The target was a bleomycin resistance protein from Pseudoalteromonas: MTFHSPIPIIRSFDKQVAHAFYIEFLGFKIDWQHQYQADLPMYMQISKDTCILHLSEHYGDASPGMSIRIGCDDLKSYHTHLIKKQFKHARPDIIVQPWGLEMAISDPFGNKLIFFQSAE

The starting design was a 72-residue minibinder: DERVERVLEYLLEEVRRKGHASRYYDEESGRYLPVDPSFYEFLRYFLRRSPEDQEFLRPVARRYIRRWLRQQ

In silico complex, binder last:
């Protein structure tokens, strides 16, 4: 029996703001979404490559303040790509650490994404 | 909406003063309405943002409160 990669559940408060940040800025795609009615909470799976995240507007599923580390192969290229988009509410920088490169970005809801590339 | 703005300003002041806001007295219903802990955590994050980011995020808080009041 083998555990598989976890799927973080991220608290979202607004699907349009979440879409602008996760889909349009960060480049995730929507795999599926579920909303019983237009004014009820949305639940969504998004992914980029093998990274899978859930975004939930449901009470009790998650709360702001989560930090998620996401490994990637070429952080400098991703950083260059993000800066070109000129998203005015996030201007991330790469930080050089003893264990590799890191780029921290806060989402609009108070969650932190730490993209990292381990030292070789 | 005046009711939504009153709720938002009350909750922001509670979060500024206490670091949390667990309930709201709603004059229209005569009841204390419970506040989702995740929402006052979002308001705590909101208060630490620049004025520009707060202006960007304020409609998010308003839409949340409007939906929350409808569900009461």
């Amino acid at each position: 029996m083998t555990f598989h990669s976890p799927i973080p559940i991220i608290r979202s408060f607004d699907k349009q703001v979440a879409h602008a940040f996760y889909i349009e800025f960060l480049g995730f795609k929507i795999d599926w979404q579920h909303q019983y009615q237009a004014d009820l909470p949305m639940y969504m799976q998004i992914s980029k490559d093998t990274c899978i995240l859930h975004l939930s507007e449901h009470y009790g599923d998650a709360s702001p303040g989560m930090s998620i580390r996401i490994g990637c192969d070429d952080l400098k290229s991703y950083h260059t790509h993000l800066i070109k988009k000129q998203f005015k509410h996030a201007r991330p920088d790469i930080i050089v650490q003893p264990w590799g490169l890191e780029m921290a970005i806060s989402d609009p809801f108070g969650n932190k994404l730490i993209f990292f590339q381990s030292a070789e | 909406d005046e009711r939504v703005e009153r709720v938002l300003e009350y909750l922001l002041e509670e979060v500024r003063r206490k670091g949390h806001a667990s309930r709201y007295y709603d004059e229209e219903s005569g009841r204390y309405l419970p506040v989702d802990p995740s929402f006052y955590e979002f308001l705590r994050y909101f208060l630490r943002r620049s004025p520009e980011d707060q202006e960007f995020l304020r409609p998010v808080a308003r839409r949340y409160i409007r939906r929350w009041l409808r569900q009461q």

The site combined a nonpolar patch of the target (Phe13, Val17, Pro64, Pro108, Phe109) with charged residues such as Arg11, Asp14 and Glu57. The binder met it mainly through helices 2 and 3. All structures and binding outcomes described here were computed, and none was measured.

## Step 1: R63K/Y64W

R63K/Y64W, in helix 3, was predicted to be damaging. Lys63 kept the salt bridge to target Asp14, and Trp64 lay against target Phe13 as tyrosine had. Binder Asp53 and Phe56 switched from target His89 to Lys88, but the contacts offered no clear explanation for the setback.

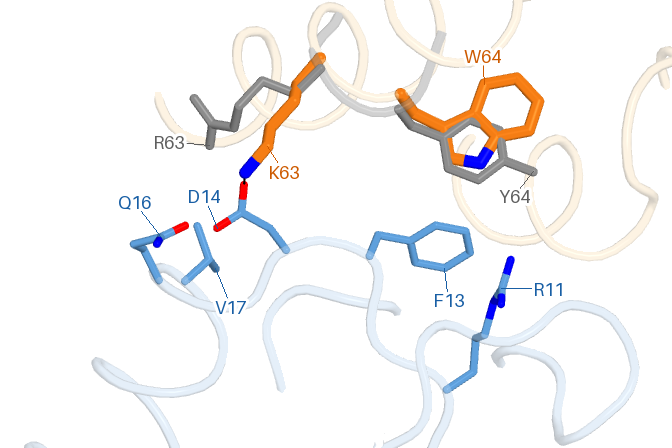
R63K/Y64W near target Phe13 and Asp14, with old side chains gray, new ones orange and target residues blue. These views use one predicted model apiece and draw its polar contacts as dashes; the text follows the consensus of the predictions, so the two can differ.

## Step 2: F39M/F42A

The modelled interface deteriorated sharply with F39M/F42A, and the binder could not be placed reliably. Both helix 2 rings had touched target Phe13, with Phe42 also reaching target Phe109. Losing this aromatic cluster was the likely cause, though neither mutation was tested alone.

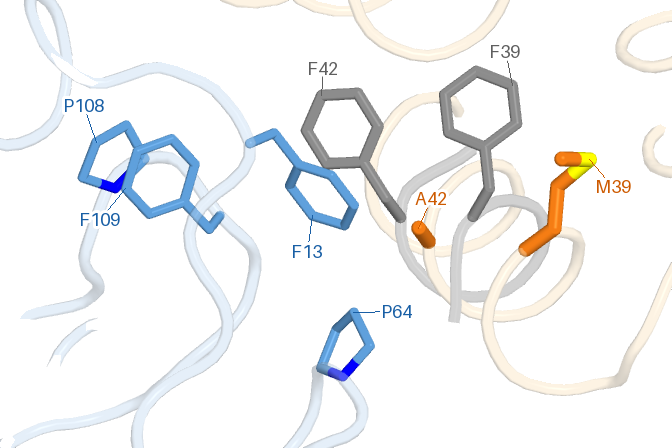
F39M/F42A beside target Phe13 and Phe109.

## Step 3: S38G/Y45F

S38G/Y45F, in helix 2, was predicted to be advantageous and was carried forward. Gly38 gave up serine's hydrogen bond to target Arg11. Phe45 lost tyrosine's bond to the target's Asp107 backbone but still covered target Pro108, Phe109 and Gly110. Binder Arg67 gained hydrogen bonds to the backbone of target Asp39 and Leu40. Trimming the two side chains may have let the binder settle more comfortably.

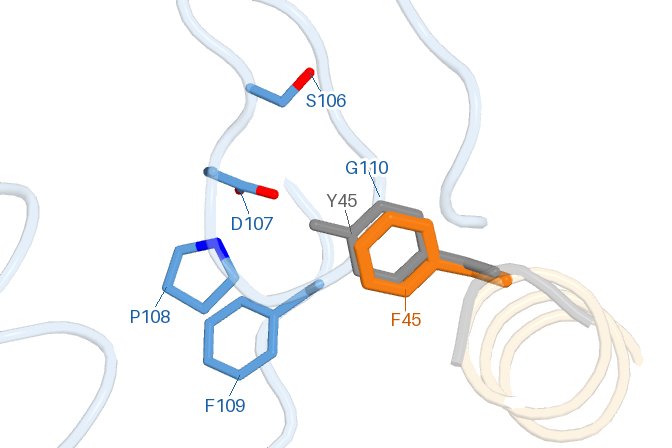
Y45F against the target segment from Ser106 to Gly110.

## Step 4: V60H/R67I

V60H/R67I, in helix 3, was predicted to be severely damaging, leaving no dependable binding geometry. Val60 had rested on target Phe13 and Asp14, where histidine may have been too bulky. Isoleucine could reproduce neither Arg67's salt bridge to target Glu57 nor its bonds to the target backbone.

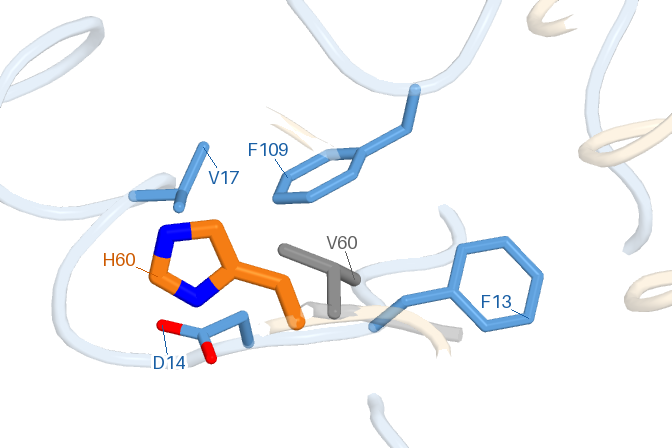
V60H near target Phe13, Asp14 and Val17.

## Step 5: F42S/F45V

With F42S/F45V the modelled interface deteriorated greatly, and the binder's position became uncertain. The two rings had together covered target Phe13 and Pro108 through Gly110. A small polar serine and a short valine probably could not span that surface.

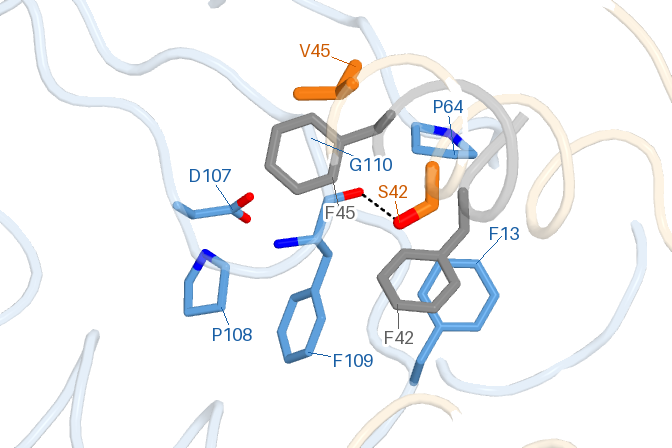
F42S/F45V facing target Phe13, Pro108, Phe109 and Gly110.

## Step 6: F56Y/V60A

The modelled interface improved with F56Y/V60A, and these helix 3 mutations joined S38G/Y45F in the best design so far. Tyr56 kept the contact with target Val17 and added target Lys88, while Ala60 left target Phe13 but stayed against Asp14.

Elsewhere, binder Pro37 met target Tyr59 and binder Arg49 bonded to the target's Asp107 backbone, although Phe45 lost target Pro108 and Arg67 lost its bonds to target Asp39 and Leu40. A longer ring paired with a smaller neighbor may have seated the helix better.

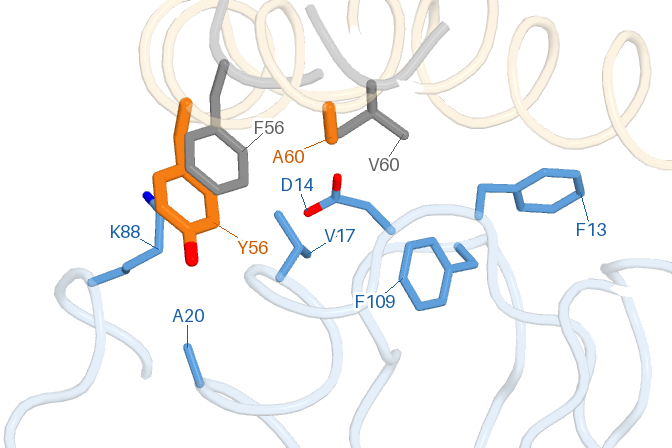
F56Y/V60A among target Phe13, Asp14, Val17 and Lys88.

## Step 7: F45L/E52D

F45L/E52D was predicted to be tolerated, but brought no gain and was not kept. Phe45 by now lay on target Pro64, Gly65 and Gly110, and leucine retained all but Gly65, suggesting that a sizeable aliphatic group could serve here. Either acid at binder position 52 only grazed target Lys88 and His89.

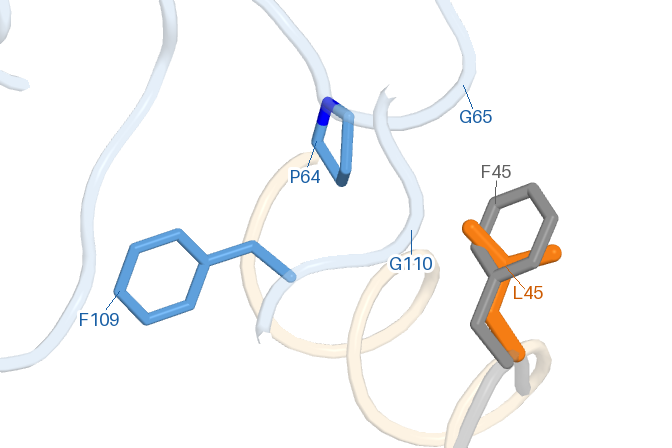
F45L beside target Pro64, Gly65 and Gly110.

## Step 8: F42M/E52W

The modelled interface held steady under F42M/E52W, which was not adopted. Met42 reached target Phe13 and Phe109 just as the ring had, so a long nonpolar side chain appeared sufficient. Trp52, in helix 3, leaned on target His89 without evident benefit.

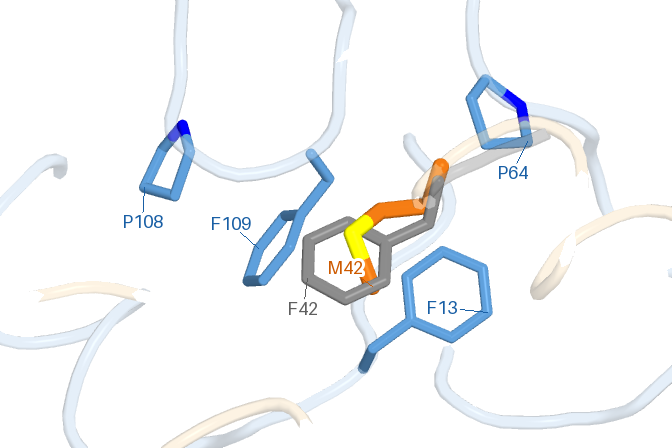
F42M against target Phe13 and Phe109.

## Step 9: F45V/L57W

F45V/L57W was predicted to be highly damaging. Val45 touched only Gly110 of the target, losing Pro64 and Gly65. Trp57, in helix 3, added target Phe87 and Pro108 to leucine's contact with Val17, but binder Tyr56 lost target Val17 and Lys88. Valine may have underfilled its place, or tryptophan may have displaced its neighbor.

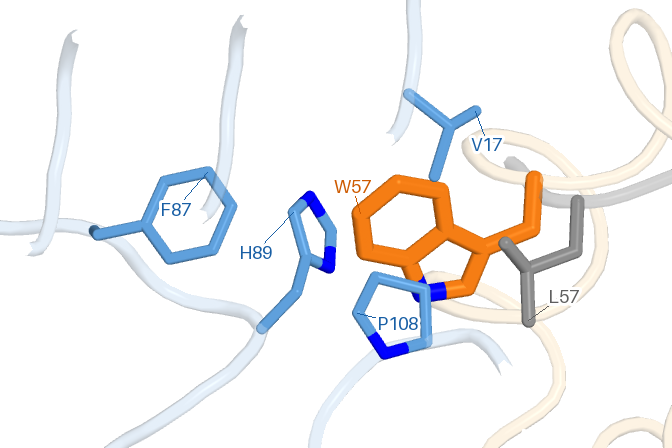
L57W among target Val17, Phe87, His89 and Pro108.

## Step 10: E52I/R70V

E52I/R70V, in helix 3, was predicted to be neutral and was set aside. Ile52 made firmer contact with target His89 than glutamate had, while Val70 gave up a salt bridge to target Asp39. Either both contacts mattered little or their effects cancelled.

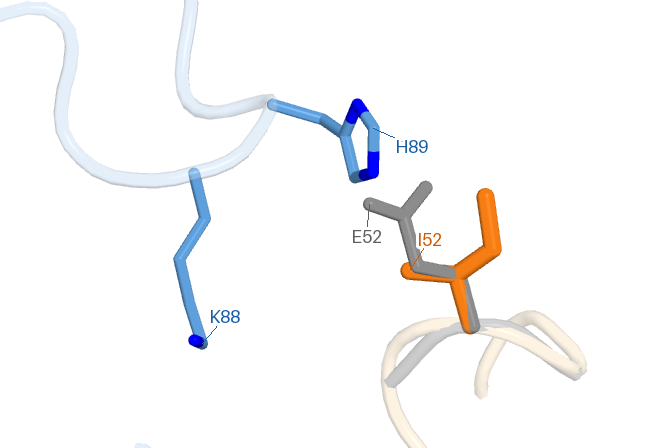
E52I near target Lys88 and His89.

## Step 11: R49E/Y56W

R49E/Y56W left the modelled interface about as good as before and was not retained. Glu49, in a binder loop, lost arginine's bond to the target's Asp107 backbone. Trp56 kept target Val17 and Lys88 and extended to Phe87 and Pro108, so the position apparently had room for a larger ring.

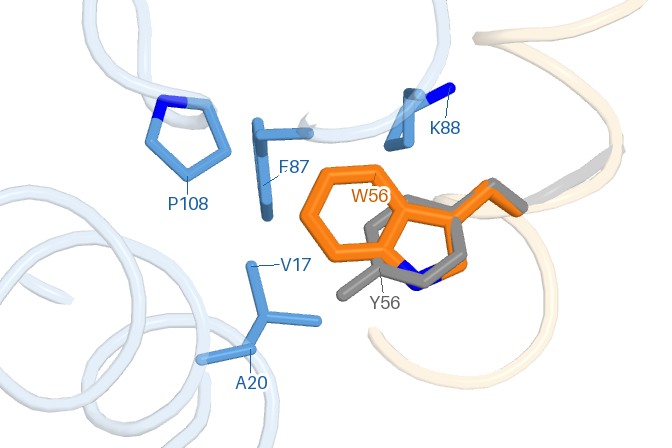
Y56W among target Val17, Phe87, Lys88 and Pro108.

## Step 12: H20G/S29R

The loop mutations H20G/S29R were predicted to be tolerated, and the best design so far stood. Neither binder position engaged the target consistently before or after, and the contacts that shifted elsewhere made no net difference.

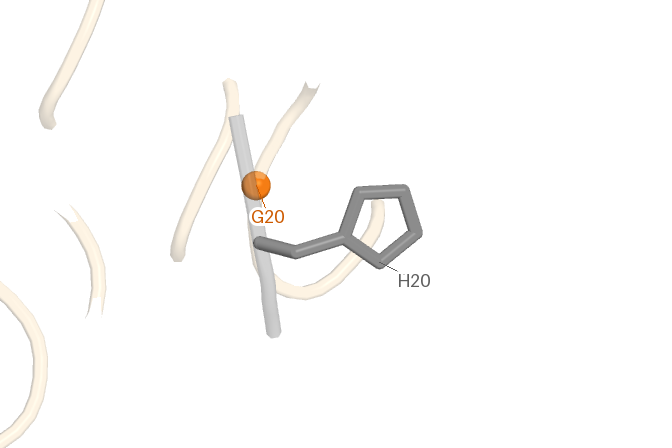
H20G, with no target residue close enough to be drawn.

## Step 13: F42G/R63E

A steep deterioration of the modelled interface followed F42G/R63E, and no credible complex emerged. Glycine removed the ring that had met target Phe13 and Phe109, and it also tends to destabilize helices. Glu63 replaced the salt-bridge partner of target Asp14 with a like charge. Either change could have been responsible.

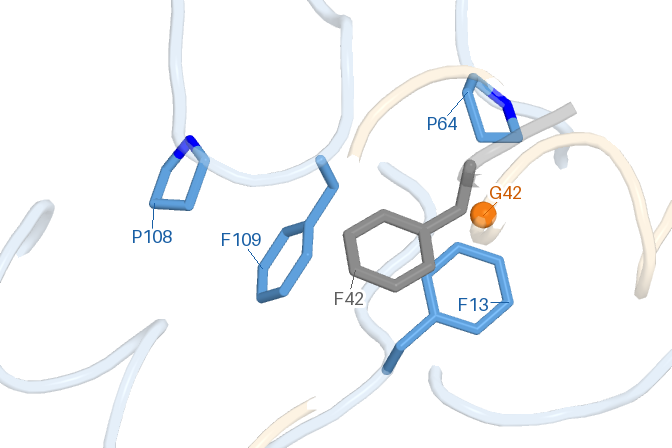
F42G laid onto the earlier design's pose, near target Phe13 and Phe109.

## Step 14: D36W/Y56D

D36W/Y56D was predicted to be damaging. Trp36, in a binder loop, lost aspartate's salt bridge to target Arg11 and its contact with target Tyr59. Asp56 left target Val17 and scarcely reached Lys88. The binder shifted, perhaps because both footholds had gone, and its Glu41 took over the pairing with target Arg11.

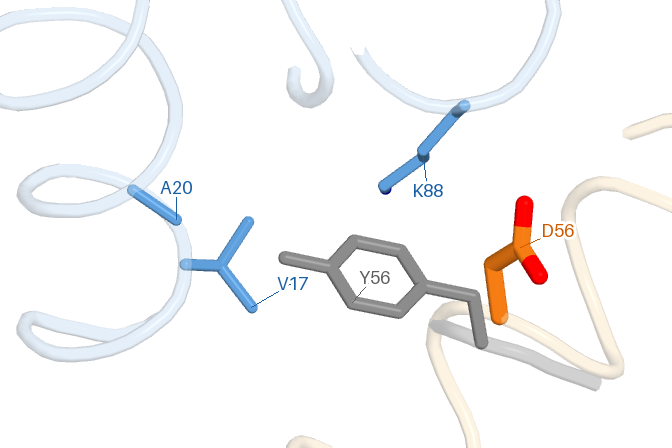
Y56D near target Val17, Ala20 and Lys88.

## Step 15: F45L/R63H

The modelled interface deteriorated with F45L/R63H. Leu45 again kept target Pro64 and Gly110, but His63 hardly reached target Asp14, and binder Arg70 lost target Asp39. Since F45L had been tolerated in step 7, the broken salt bridge at position 63 was the likelier cause.

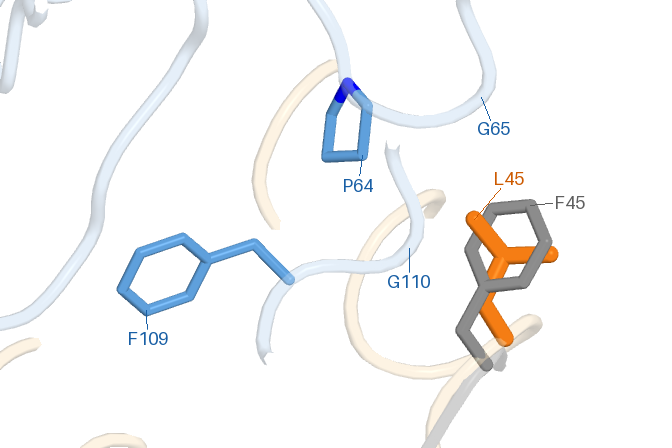
F45L facing target Pro64, Gly65, Phe109 and Gly110.

## Step 16: Y56Q/R63N

Y56Q/R63N was predicted to be damaging. Gln56 stayed against target Lys88 but lost Val17, and the short, neutral Asn63 could not form a salt bridge with target Asp14. The amides seemed poor substitutes for a ring and a charge, though their separate costs were unresolved.

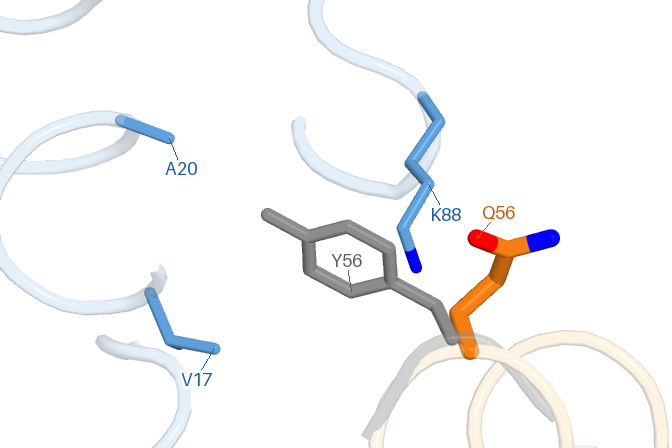
Y56Q beside target Val17 and Lys88.

## Step 17: D36E/A60T

Under D36E/A60T the modelled interface deteriorated. Thr60 gained contact with target Phe13 and a hydrogen bond to target Asp14, yet Glu36 lost target Arg11 and Tyr59 despite keeping its charge. Side-chain length may have been critical at 36, or branching unwelcome at 60.

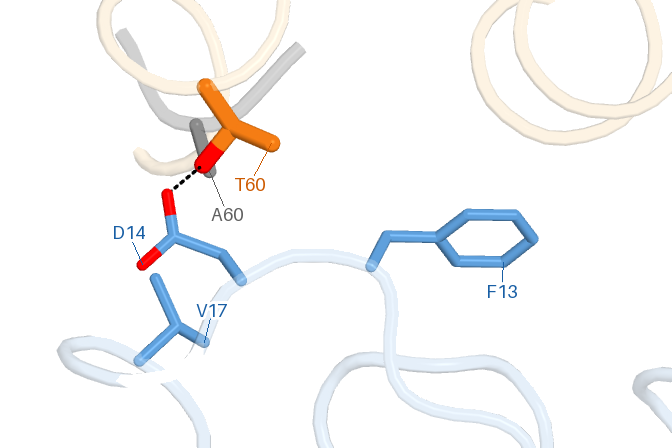
A60T against target Phe13, Asp14 and Val17.

## Step 18: F45N/R67P

F45N/R67P was predicted to be strongly damaging. Asn45 bonded to the target's Pro108 backbone but abandoned target Pro64 and Gly65. Pro67 lost all of arginine's target contacts: the Glu57 salt bridge, the packing against Asp39 and a hydrogen bond to the Phe13 backbone. Proline may also have distorted helix 3.

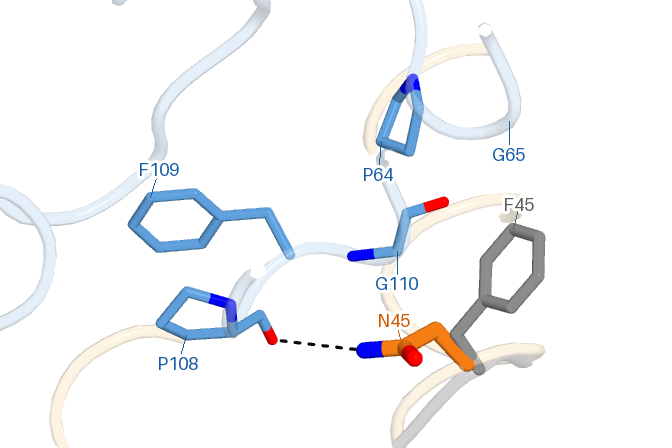
F45N near target Pro64, Gly65, Pro108 and Gly110.

## Step 19: G38I/L57V

The modelled interface deteriorated badly with G38I/L57V. Ile38 pressed on target Arg11, Phe13, Ser63 and Pro64, which glycine had only skimmed, and the salt bridge from binder Asp36 to target Arg11 broke. Val57 touched target Pro108 instead of Val17. Bulk at 38 plausibly wedged the surfaces apart, although the valine may have contributed.

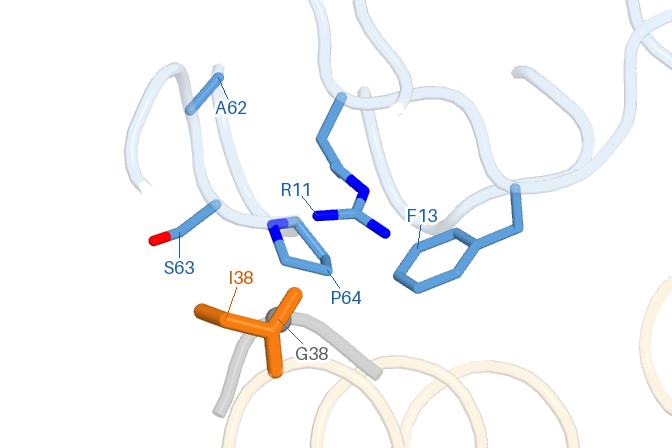
G38I among target Arg11, Phe13, Ser63 and Pro64.

## The resulting design

The best design overall carried S38G/Y45F/F56Y/V60A, and its modelled interface was confidently placed and far better than the starting one: DERVERVLEYLLEEVRRKGHASRYYDEESGRYLPVDPGFYEFLRFFLRRSPEDQEYLRPAARRYIRRWLRQQ

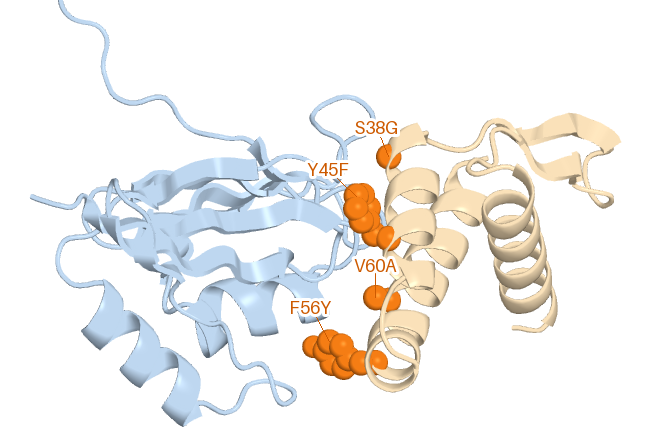
The whole final complex, with the target pale blue, the binder pale orange and side chains that differ from the start as orange spheres.

The predictions favored a nonpolar center, with binder Phe39, Phe42 and Tyr64 gathered around target Phe13. Positions 42 and 45 suited large hydrophobic side chains, with methionine tolerated at 42 and leucine at 45. Position 56 suited tyrosine or tryptophan, spanning target Val17 and Lys88, alongside leucine at 57. Small residues were favored at 38 and 60, where the helices ran close to the target.

Around that center, the predictions favored complementary charges: binder Asp36 for target Arg11, Arg63 for target Asp14 and Arg67 for target Glu57. Binder positions 20, 29, 49, 52 and 70 accepted the changes tried. Because mutations came in pairs, individual preferences remained inferences, but the features to avoid were small or strongly polar residues at 42, 45 and 56, added bulk at 38 and 60, and replacement of the three charged anchors, even by residues of the same charge.